A nanobody against a streptococcal DUF5082 domain-containing protein

A lone tyrosine sat among the charged, polar and aliphatic side chains of a helical site on the target, a DUF5082 domain-containing protein from Streptococcus. The binder was a 122-residue nanobody, numbered here sequentially along its chain. All structures and binding outcomes were computed predictions, and none was measured.

Target sequence: MADSQNTIALRAEIAQVEKKLKALQAAGKGLGSVKNEIKETYEGGDAEDLYGNKYDEMKDDETKAIKEFKSNFDDKKSSMMEKIHSQERVLAYKLNSLNTQLRFSEIWDAITNK

Starting nanobody sequence: QVQLQESGGGLVQAGDSLRLSCTTSGSSLIIPITGWFRQAPGEEREFGASITDGGRTNYADSVKGRFTISRDNAKNTVYLQMNSLKAEDTAVYYCAAGLVPPVTDAPLFAYWGQGTQVTVSS

Structure prediction before any mutation:
């Protein structure tokens, strides 16, 4: 029993969607493994100590800037992950619909010997 | 193509236990979530339980405490242990694979098995 053109086309489209989903899964796994291990505390050496409050203020300013960078990095990573997952959801709905259409197309082919 | 095959259904008495199996084959896709849905005659398909690839489980209130979902990664198999079965558990049980973590919404499960009948007599 040969498959109809509709069944053949549906299988090809399903294969394309599955390929896109595999690429998105790989992108998500790769992005998820990106670490933000930036040291948040400055540890300056000293040939000569800075005086009192100025030394403390300088360390605090550097620590704050590092924390802000780390937060911005984490925010961008999270945004990109959501975009990947959003696209995965779109393709998952499409794939469910295509697999349903394929089931009906295969039943029709069996009935009509196509 | 991902293929799912259910097994383990049958006719049992109320109070009995039954274990369903769902074996996944035919794909290099990561399957983040596998679930069991059921459909009683004349009713819509209903979520029962799910398990993620990391092992996190979710259960519908109607089966919580009686059903346990588990997985054996070496065999690519997900199990549904059904204890203290009741007549209202009578249904066709479907295994489904979802490609988006974690959901209970049937339309987000892209792959479905053919179903296995579970009948619980009183």
């Amino acid at each position: 029993m040969a498959d109809s053109q509709n069944t053949i086309a549906l299988r090809a489209e399903i294969a394309q969607v599955e390929k896109k989903l595999k690429a998105l899964q790989a992108a998500g796994k790769g992005l998820g493994s990106v670490k933000n291990e930036i040291k948040e505390t400055y540890e300056g050496g000293d040939a000569e100590d800075l005086y009192g409050n100025k030394y403390d203020e300088m360390k605090d300013d550097e620590t704050k800037a590092i924390k802000e960078f780390k937060s911005n990095f984490d925010d961008k990573k999270s945004s990109m992950m959501e975009k990947i997952h959003s696209q995965e959801r779109v393709l998952a709905y499409k794939l469910n619909s295509l697999n349903t259409q394929l089931r009906f197309s295969e039943i029709w082919d069996a009935i009509t010997n196509k | 193509q991902v293929q799912l095959q259910e097994s383990g259904g049958g006719l049992v008495q109320a109070g009995d236990s039954l274990r369903l199996s769902c074996t996944t084959s035919g794909s290099s896709l990561i399957i983040p979530i596998t679930g069991w849905f059921r459909q009683a005659p004349g009713e819509e398909r209903e979520f029962g339980a799910s398990i993620t690839d990391g092992g996190r489980t979710n259960y519908a209130d109607s089966v919580k405490g009686r059903f346990t979902i588990s997985r054996d990664n070496a065999k690519n198999t997900v199990y549904l242990q059904m204890n203290s079965l009741k007549a209202e558990d009578t249904a066709v049980y479907y295994c489904a694979a979802g490609l988006v973590p974690p959901v209970t919404d049937a339309p987000l499960f892209a792959y479905w098995g053919q179903g296995t009948q579970v009948t619980v007599s009183s």

In the starting model, the binder's CDR1 loop met the target's Glu18, Leu21, Lys22 and Gln25. CDR3 touched Glu18 and Leu21 too, and ran along a second target stretch from Glu88 past Tyr93 to Asn99. Each variant was made from, and compared with, the best design so far.

Per the model, L29K, P107F and L108I together probably lowered affinity, and they were dropped. The binder's Leu29 in CDR1 had rested against the target's Glu18, Leu21 and Lys22, and its Pro107 and Leu108 in CDR3 against Tyr93. The variant could not be placed reliably. A lysine beside the target's Lys22 may have been repelled, but no swap was isolated.

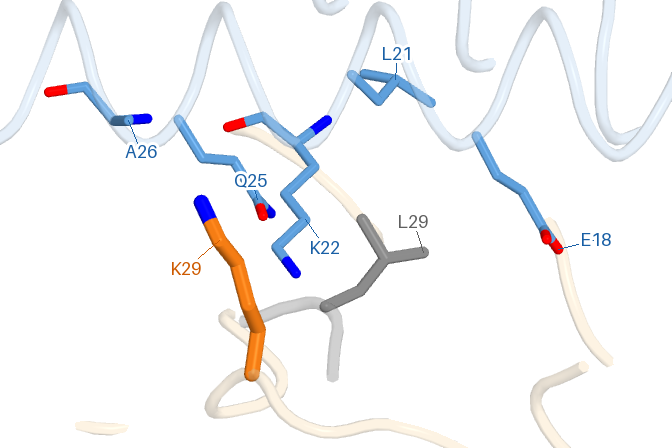
L29K laid onto the earlier pose near target Glu18, Leu21 and Lys22, with the old side chain gray, the new one orange and target residues blue. Each close-up shows one of several predicted models, with close polar atoms joined by dashes; some don't hold up in repeat predictions, and the text doesn't count them.

In this binder, I33D with P107R boosted predicted binding, and both were kept. Position 33 in CDR1 had no lasting target contact before or after. The binder's Arg107 lay against the target's Tyr93 as proline had, though without proline's backbone hydrogen bond to Asn96. Arginine can stack favorably on an aromatic ring, a possible reason for the gain, but an indirect effect of Asp33 could not be excluded.

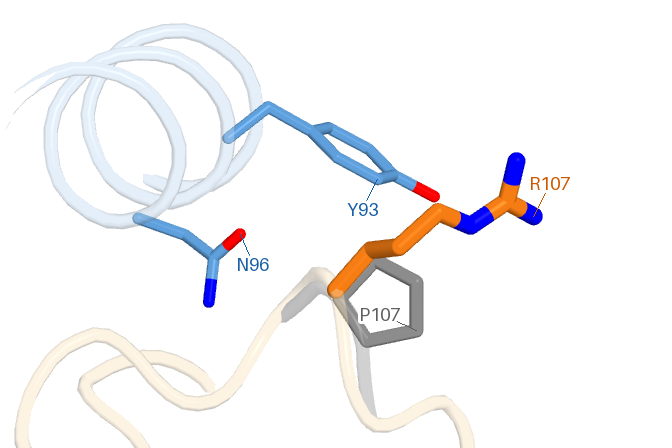
P107R beside target Tyr93 and Asn96.

On this prediction, L99G made binding much weaker, so it was discarded. The binder's Leu99 in CDR3 had touched the target's Leu21, and with glycine no dependable pose emerged. Removing the side chain probably cost a hydrophobic contact and may also have loosened the loop.

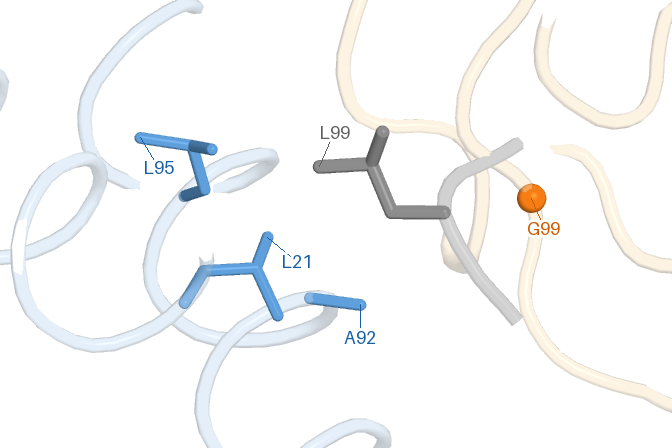
L99G laid onto the earlier pose near target Leu21, Ala92 and Leu95.

The predicted binding call for S28R with R107T was a loss, and the pair was set aside. The binder's Ser28 in CDR1 had by then only grazed the target's Lys22, while its Arg107 lay against Tyr93. The new pose was uncertain. A short threonine might cover the ring less well, though either swap could have been responsible.

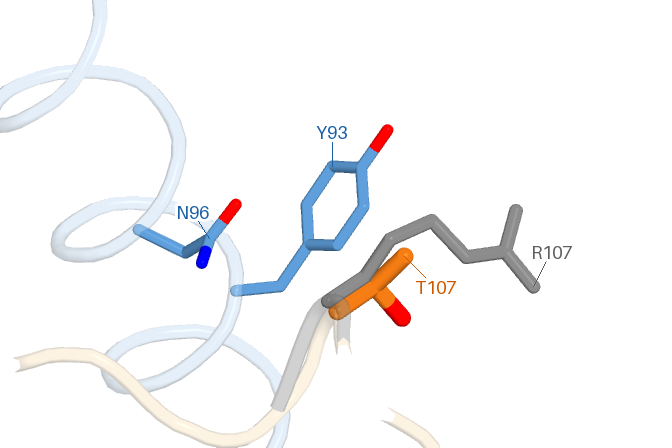
R107T beside target Tyr93 and Asn96.

Per the model, D53N, R107D and L108A probably lowered affinity sharply, and none was kept. The binder's Asp53 in CDR2 had made no consistent contact, but Arg107 and Leu108 had both leaned on the target's Tyr93. No trustworthy pose remained, plausibly because both of those side chains were shortened at once.

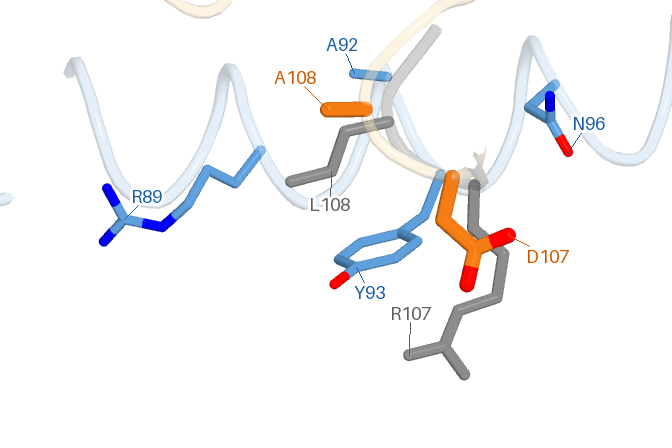
L108A and R107D laid onto the earlier pose near target Arg89, Ala92, Tyr93 and Asn96.

In this binder, V100I with V103T improved predicted binding, and the pair joined the best design so far. Both lay in CDR3. Like valine, the binder's Ile100 rested against the target's Glu88 and Arg89, while position 103 stayed clear of the target. An extra carbon may have fitted better along those long side chains, but the contacts did not show which swap helped.

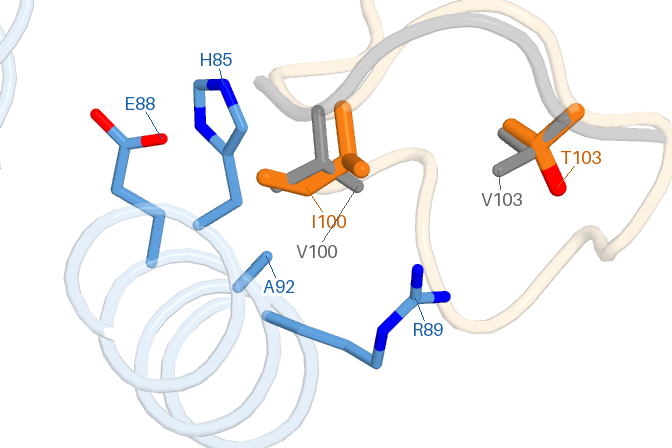
V100I and V103T with target His85, Glu88, Arg89 and Ala92.

On this prediction, L99V made binding stronger, and it was carried forward. The binder's Val99 kept the contact with the target's Leu21 and added a backbone hydrogen bond to Gln25. Together with the glycine result, this suggested that a compact hydrophobic side chain preserved the contact while letting the backbone settle closer.

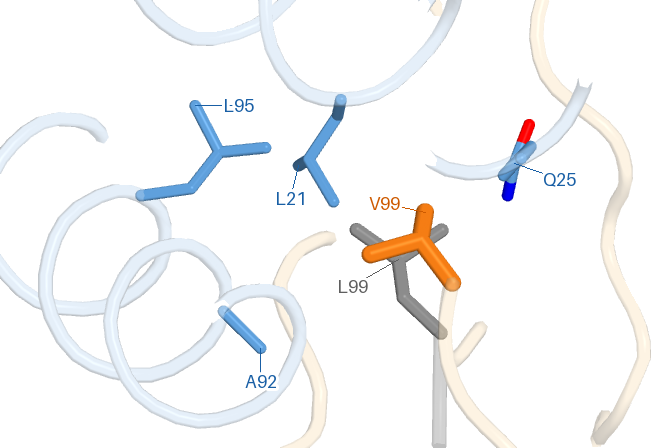
L99V among target Leu21, Gln25, Ala92 and Leu95.

The predicted call for A110I was a large loss of binding, so alanine stayed. The binder's Ala110 in CDR3 had sat against the target's Leu95, with a backbone hydrogen bond to Asn99. Isoleucine touched Leu95 and Ala92 but lost that bond. The binder's Ile100 also came off Ala92, and its Tyr111 off Leu95, as though the extra bulk had wedged the loop away.

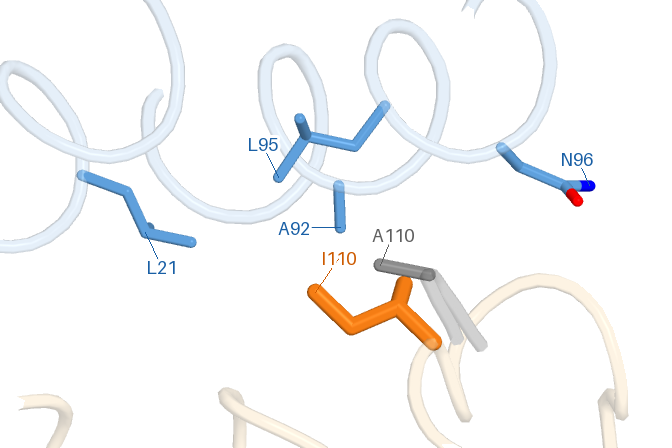
A110I among target Leu21, Ala92, Leu95 and Asn96.

Per the model, P32S probably left affinity about the same, and it was not adopted. Neither proline nor serine at this CDR1 position made lasting contact with the target, which fitted the neutral result.

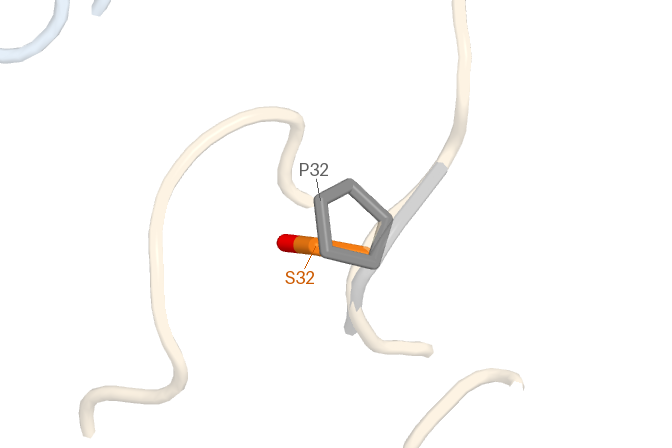
P32S, with no target residue close enough to be drawn.

In this binder, S28R, P32S and P101G together boosted predicted binding, and all three were kept. The binder's Ser28 had brushed the target's Lys22, and its Pro101 in CDR3 had brushed His85 and Glu88, but none of the new residues held a contact. Instead CDR1 shifted: Leu29 left the target's Glu18, Leu21 and Lys22, and the binder's Ile30 took over Glu18 and Lys22. The gain may have come from this reseating. P32S alone had been neutral and S28R had appeared in a losing pair, so no single swap could be credited.

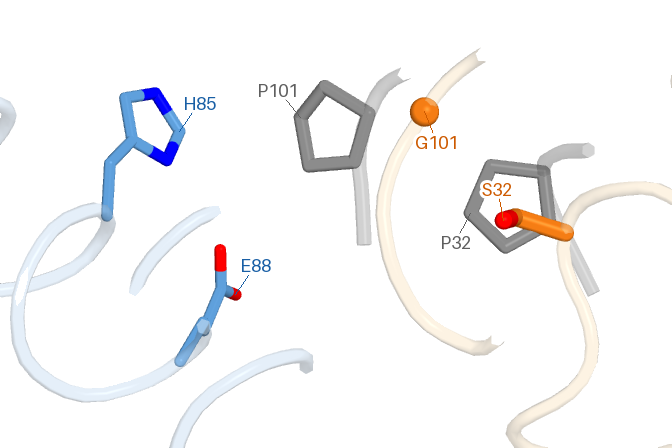
P101G and P32S with target His85 and Glu88.

On this prediction, V99L made binding weaker, and valine was retained. The binder's Leu99 still touched the target's Leu21 but lost valine's contact with Ala92 and the backbone bond to Gln25. The binder's Ile100 also left Ala92, and Leu29 replaced Ile30 against Glu18 and Lys22. This reversal supported the idea that a longer side chain at 99 disturbed the seating of both loops.

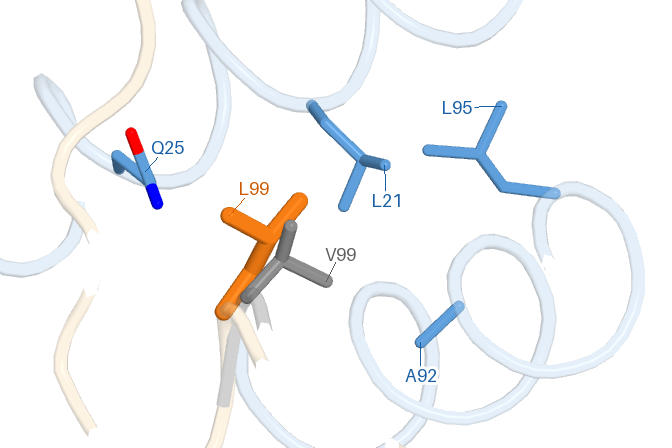
V99L among target Leu21, Gln25, Ala92 and Leu95.

The predicted binding call for R107P with L108S was a loss, and both were rejected. The binder's Pro107 still met the target's Tyr93, while Ser108 traded leucine's contacts with Arg89 and Tyr93 for a hydrogen bond to the tyrosine. The binder's Val99 left Ala92, and CDR1 shifted from Ile30 toward Leu29. An exposed hydrogen bond may have been poor compensation for hydrophobic cover, though losing arginine could also have mattered.

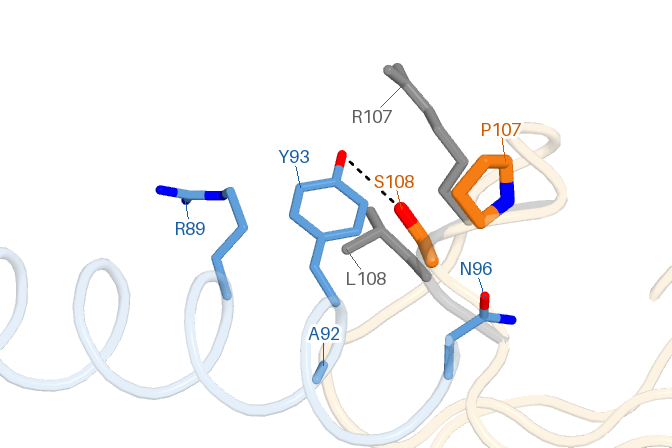
R107P and L108S beside target Arg89, Ala92, Tyr93 and Asn96.

Per the model, I30N, R107I and Y111I probably cut affinity steeply, and they were dropped. The binder's Ile30 had lain across the target's Glu18, Lys22 and Gln25, and its Arg107 against Tyr93. Its Tyr111 in CDR3 had hydrogen-bonded to Glu18 while touching Leu95 and Asn99. With three contact points altered, the pose became unreliable and the loss could not be apportioned.

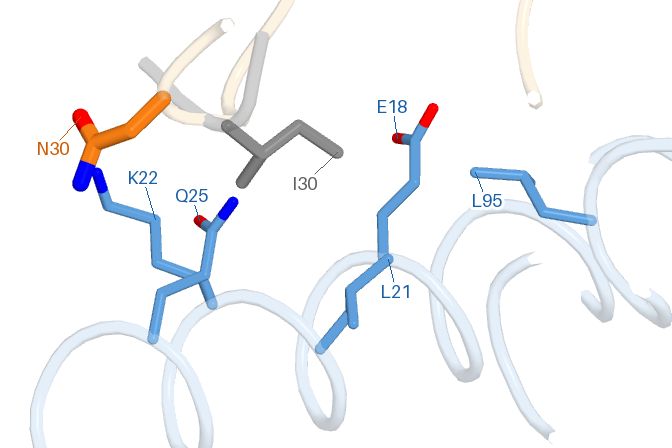
I30N near target Glu18, Leu21, Lys22, Gln25 and Leu95.

In this binder, I100L, A110S and Y111L greatly reduced predicted binding, and none was adopted. The binder's Leu100 kept the target's Glu88 and Arg89 but lost Ala92. Ser110 preserved alanine's contacts and added a hydrogen bond to the Ala92 backbone. Leu111 only skimmed Asn99, giving up Leu95 and the bond to Glu18. The binder's Val99 also lost its bond to Gln25, and Ile30 gave ground to Leu29. Removing the tyrosine, whose ring and hydroxyl had bridged both target stretches, seemed the likeliest cause.

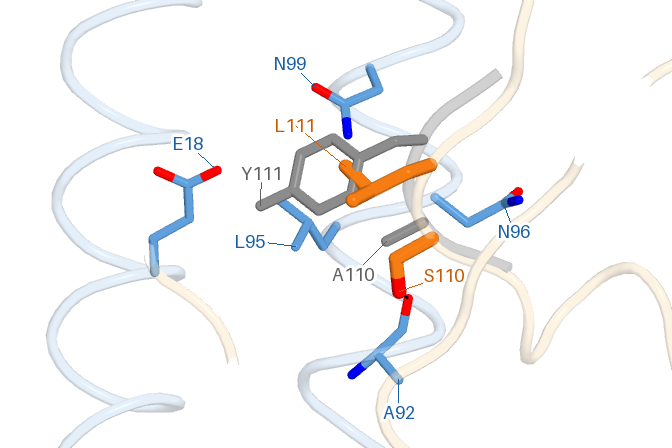
A110S and Y111L among target Glu18, Ala92, Leu95, Asn96 and Asn99.

On this prediction, F109N with Y111T made binding much weaker, so the pair was discarded. The binder's Phe109 in CDR3 had bonded to the target's Asn96 through its backbone, and no pose could be trusted afterward. Threonine was probably too short to span Glu18 and Leu95 as Tyr111 had, and the phenylalanine ring may have been supporting the loop.

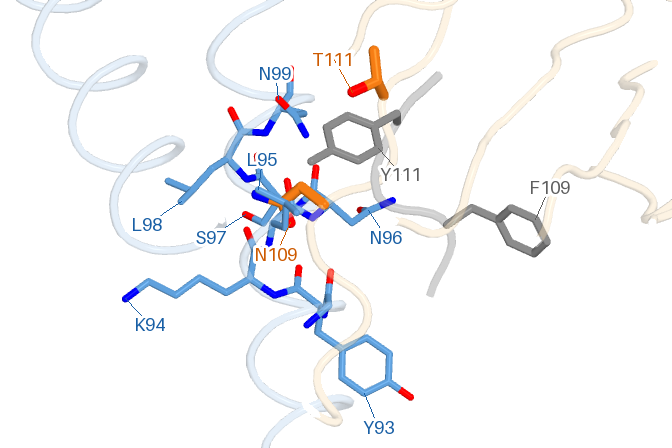
Y111T and F109N laid onto the earlier pose along target Ala92 to Asn99.

The predicted call for A110L was a large loss of binding, and alanine again stayed. The binder's Leu110 touched the target's Leu95 and Asn96 but gave up the backbone bond to Asn99. Its Val99 lost the bond to Gln25, and Ile30 slipped off Glu18 and Lys22 as Leu29 moved in. As with isoleucine, the space seemed too tight.

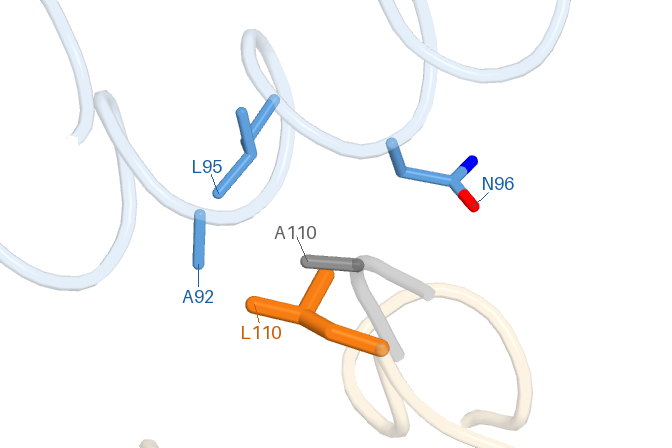
A110L beside target Ala92, Leu95 and Asn96.

Per the model, P102D with R107D probably lowered affinity by a wide margin, and neither was kept. The binder's Pro102 in CDR3 had held no regular contact, whereas Arg107 had rested on the target's Tyr93. The variant had no credible pose. A short carboxylate is likely a poor partner for an aromatic face, though replacing proline could also have reshaped the loop.

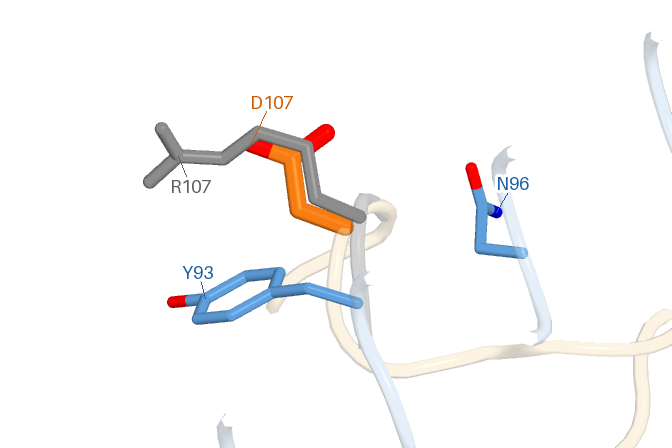
R107D laid onto the earlier pose beside target Tyr93 and Asn96.

In this binder, R107L with A110Y sharply reduced predicted binding, and both were dropped. The binder's Leu107 still touched the target's Tyr93. Tyr110 kept Leu95 and the backbone bond to Asn99, and also reached Leu21, Ala92 and Asn96. However, the binder's Val99 and Ile100 both lost Ala92, and Val99 lost its bond to Gln25. The ring appeared to gain contacts by displacing its neighbors, although R107L may have shared in the loss.

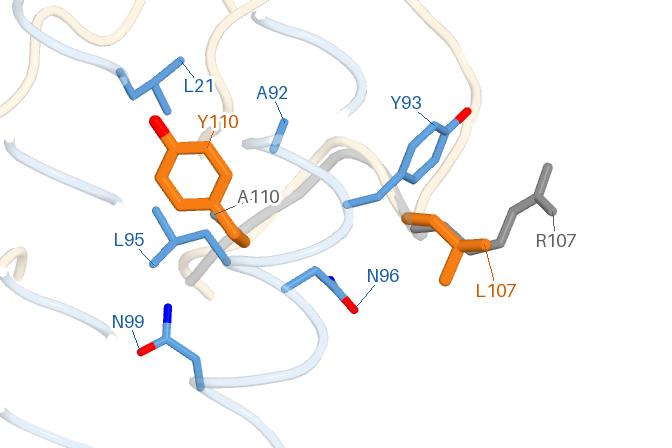
A110Y and R107L among target Leu21, Ala92, Tyr93, Leu95, Asn96 and Asn99.

The best design overall carried S28R, P32S, I33D, L99V, V100I, P101G, V103T and P107R. It was predicted to bind far better than the start, with moderate confidence in the modelled interface.

Final nanobody sequence: QVQLQESGGGLVQAGDSLRLSCTTSGSRLIISDTGWFRQAPGEEREFGASITDGGRTNYADSVKGRFTISRDNAKNTVYLQMNSLKAEDTAVYYCAAGVIGPTTDARLFAYWGQGTQVTVSS

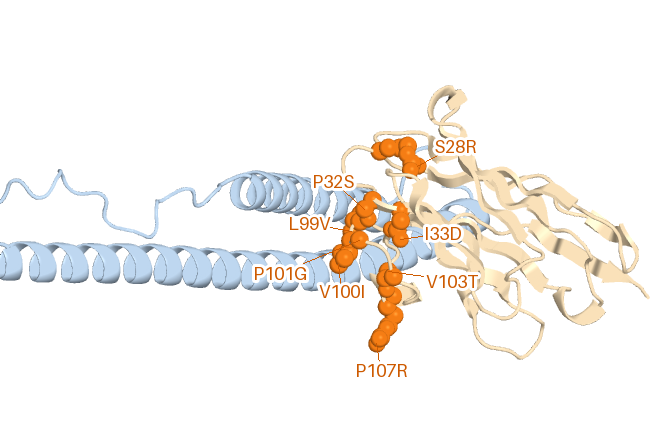
The final complex, with the target pale blue, the binder pale orange and side chains that differ from the start as orange spheres.

The predictions favored a closely seated CDR3, supported by the binder's Ile30 lying across the target's Glu18, Lys22 and Gln25. The clearest preferences, backed by single swaps, were for compact hydrophobic side chains at two binder positions: valine at 99, against the target's Leu21 and Ala92, and alanine at 110, against Leu95. Both seemed to leave room for backbone hydrogen bonds, to the target's Gln25 and Asn99 respectively. The binder's Phe109 and framework Trp112 added backbone bonds to the target's Asn96 and Arg103.

On the less direct evidence of combined swaps, the models favored isoleucine at binder position 100 against the target's Glu88, Arg89 and Ala92, arginine at 107 and leucine at 108 covering Tyr93, and tyrosine at 111 linking Glu18 with Leu95 and Asn99. They argued against glycine or leucine at 99 and bulk at 110, and more tentatively against aspartate at 107, small residues at 108 and removal of the ring at 111. New contacts were not expected to help when they cost the neighboring residues theirs.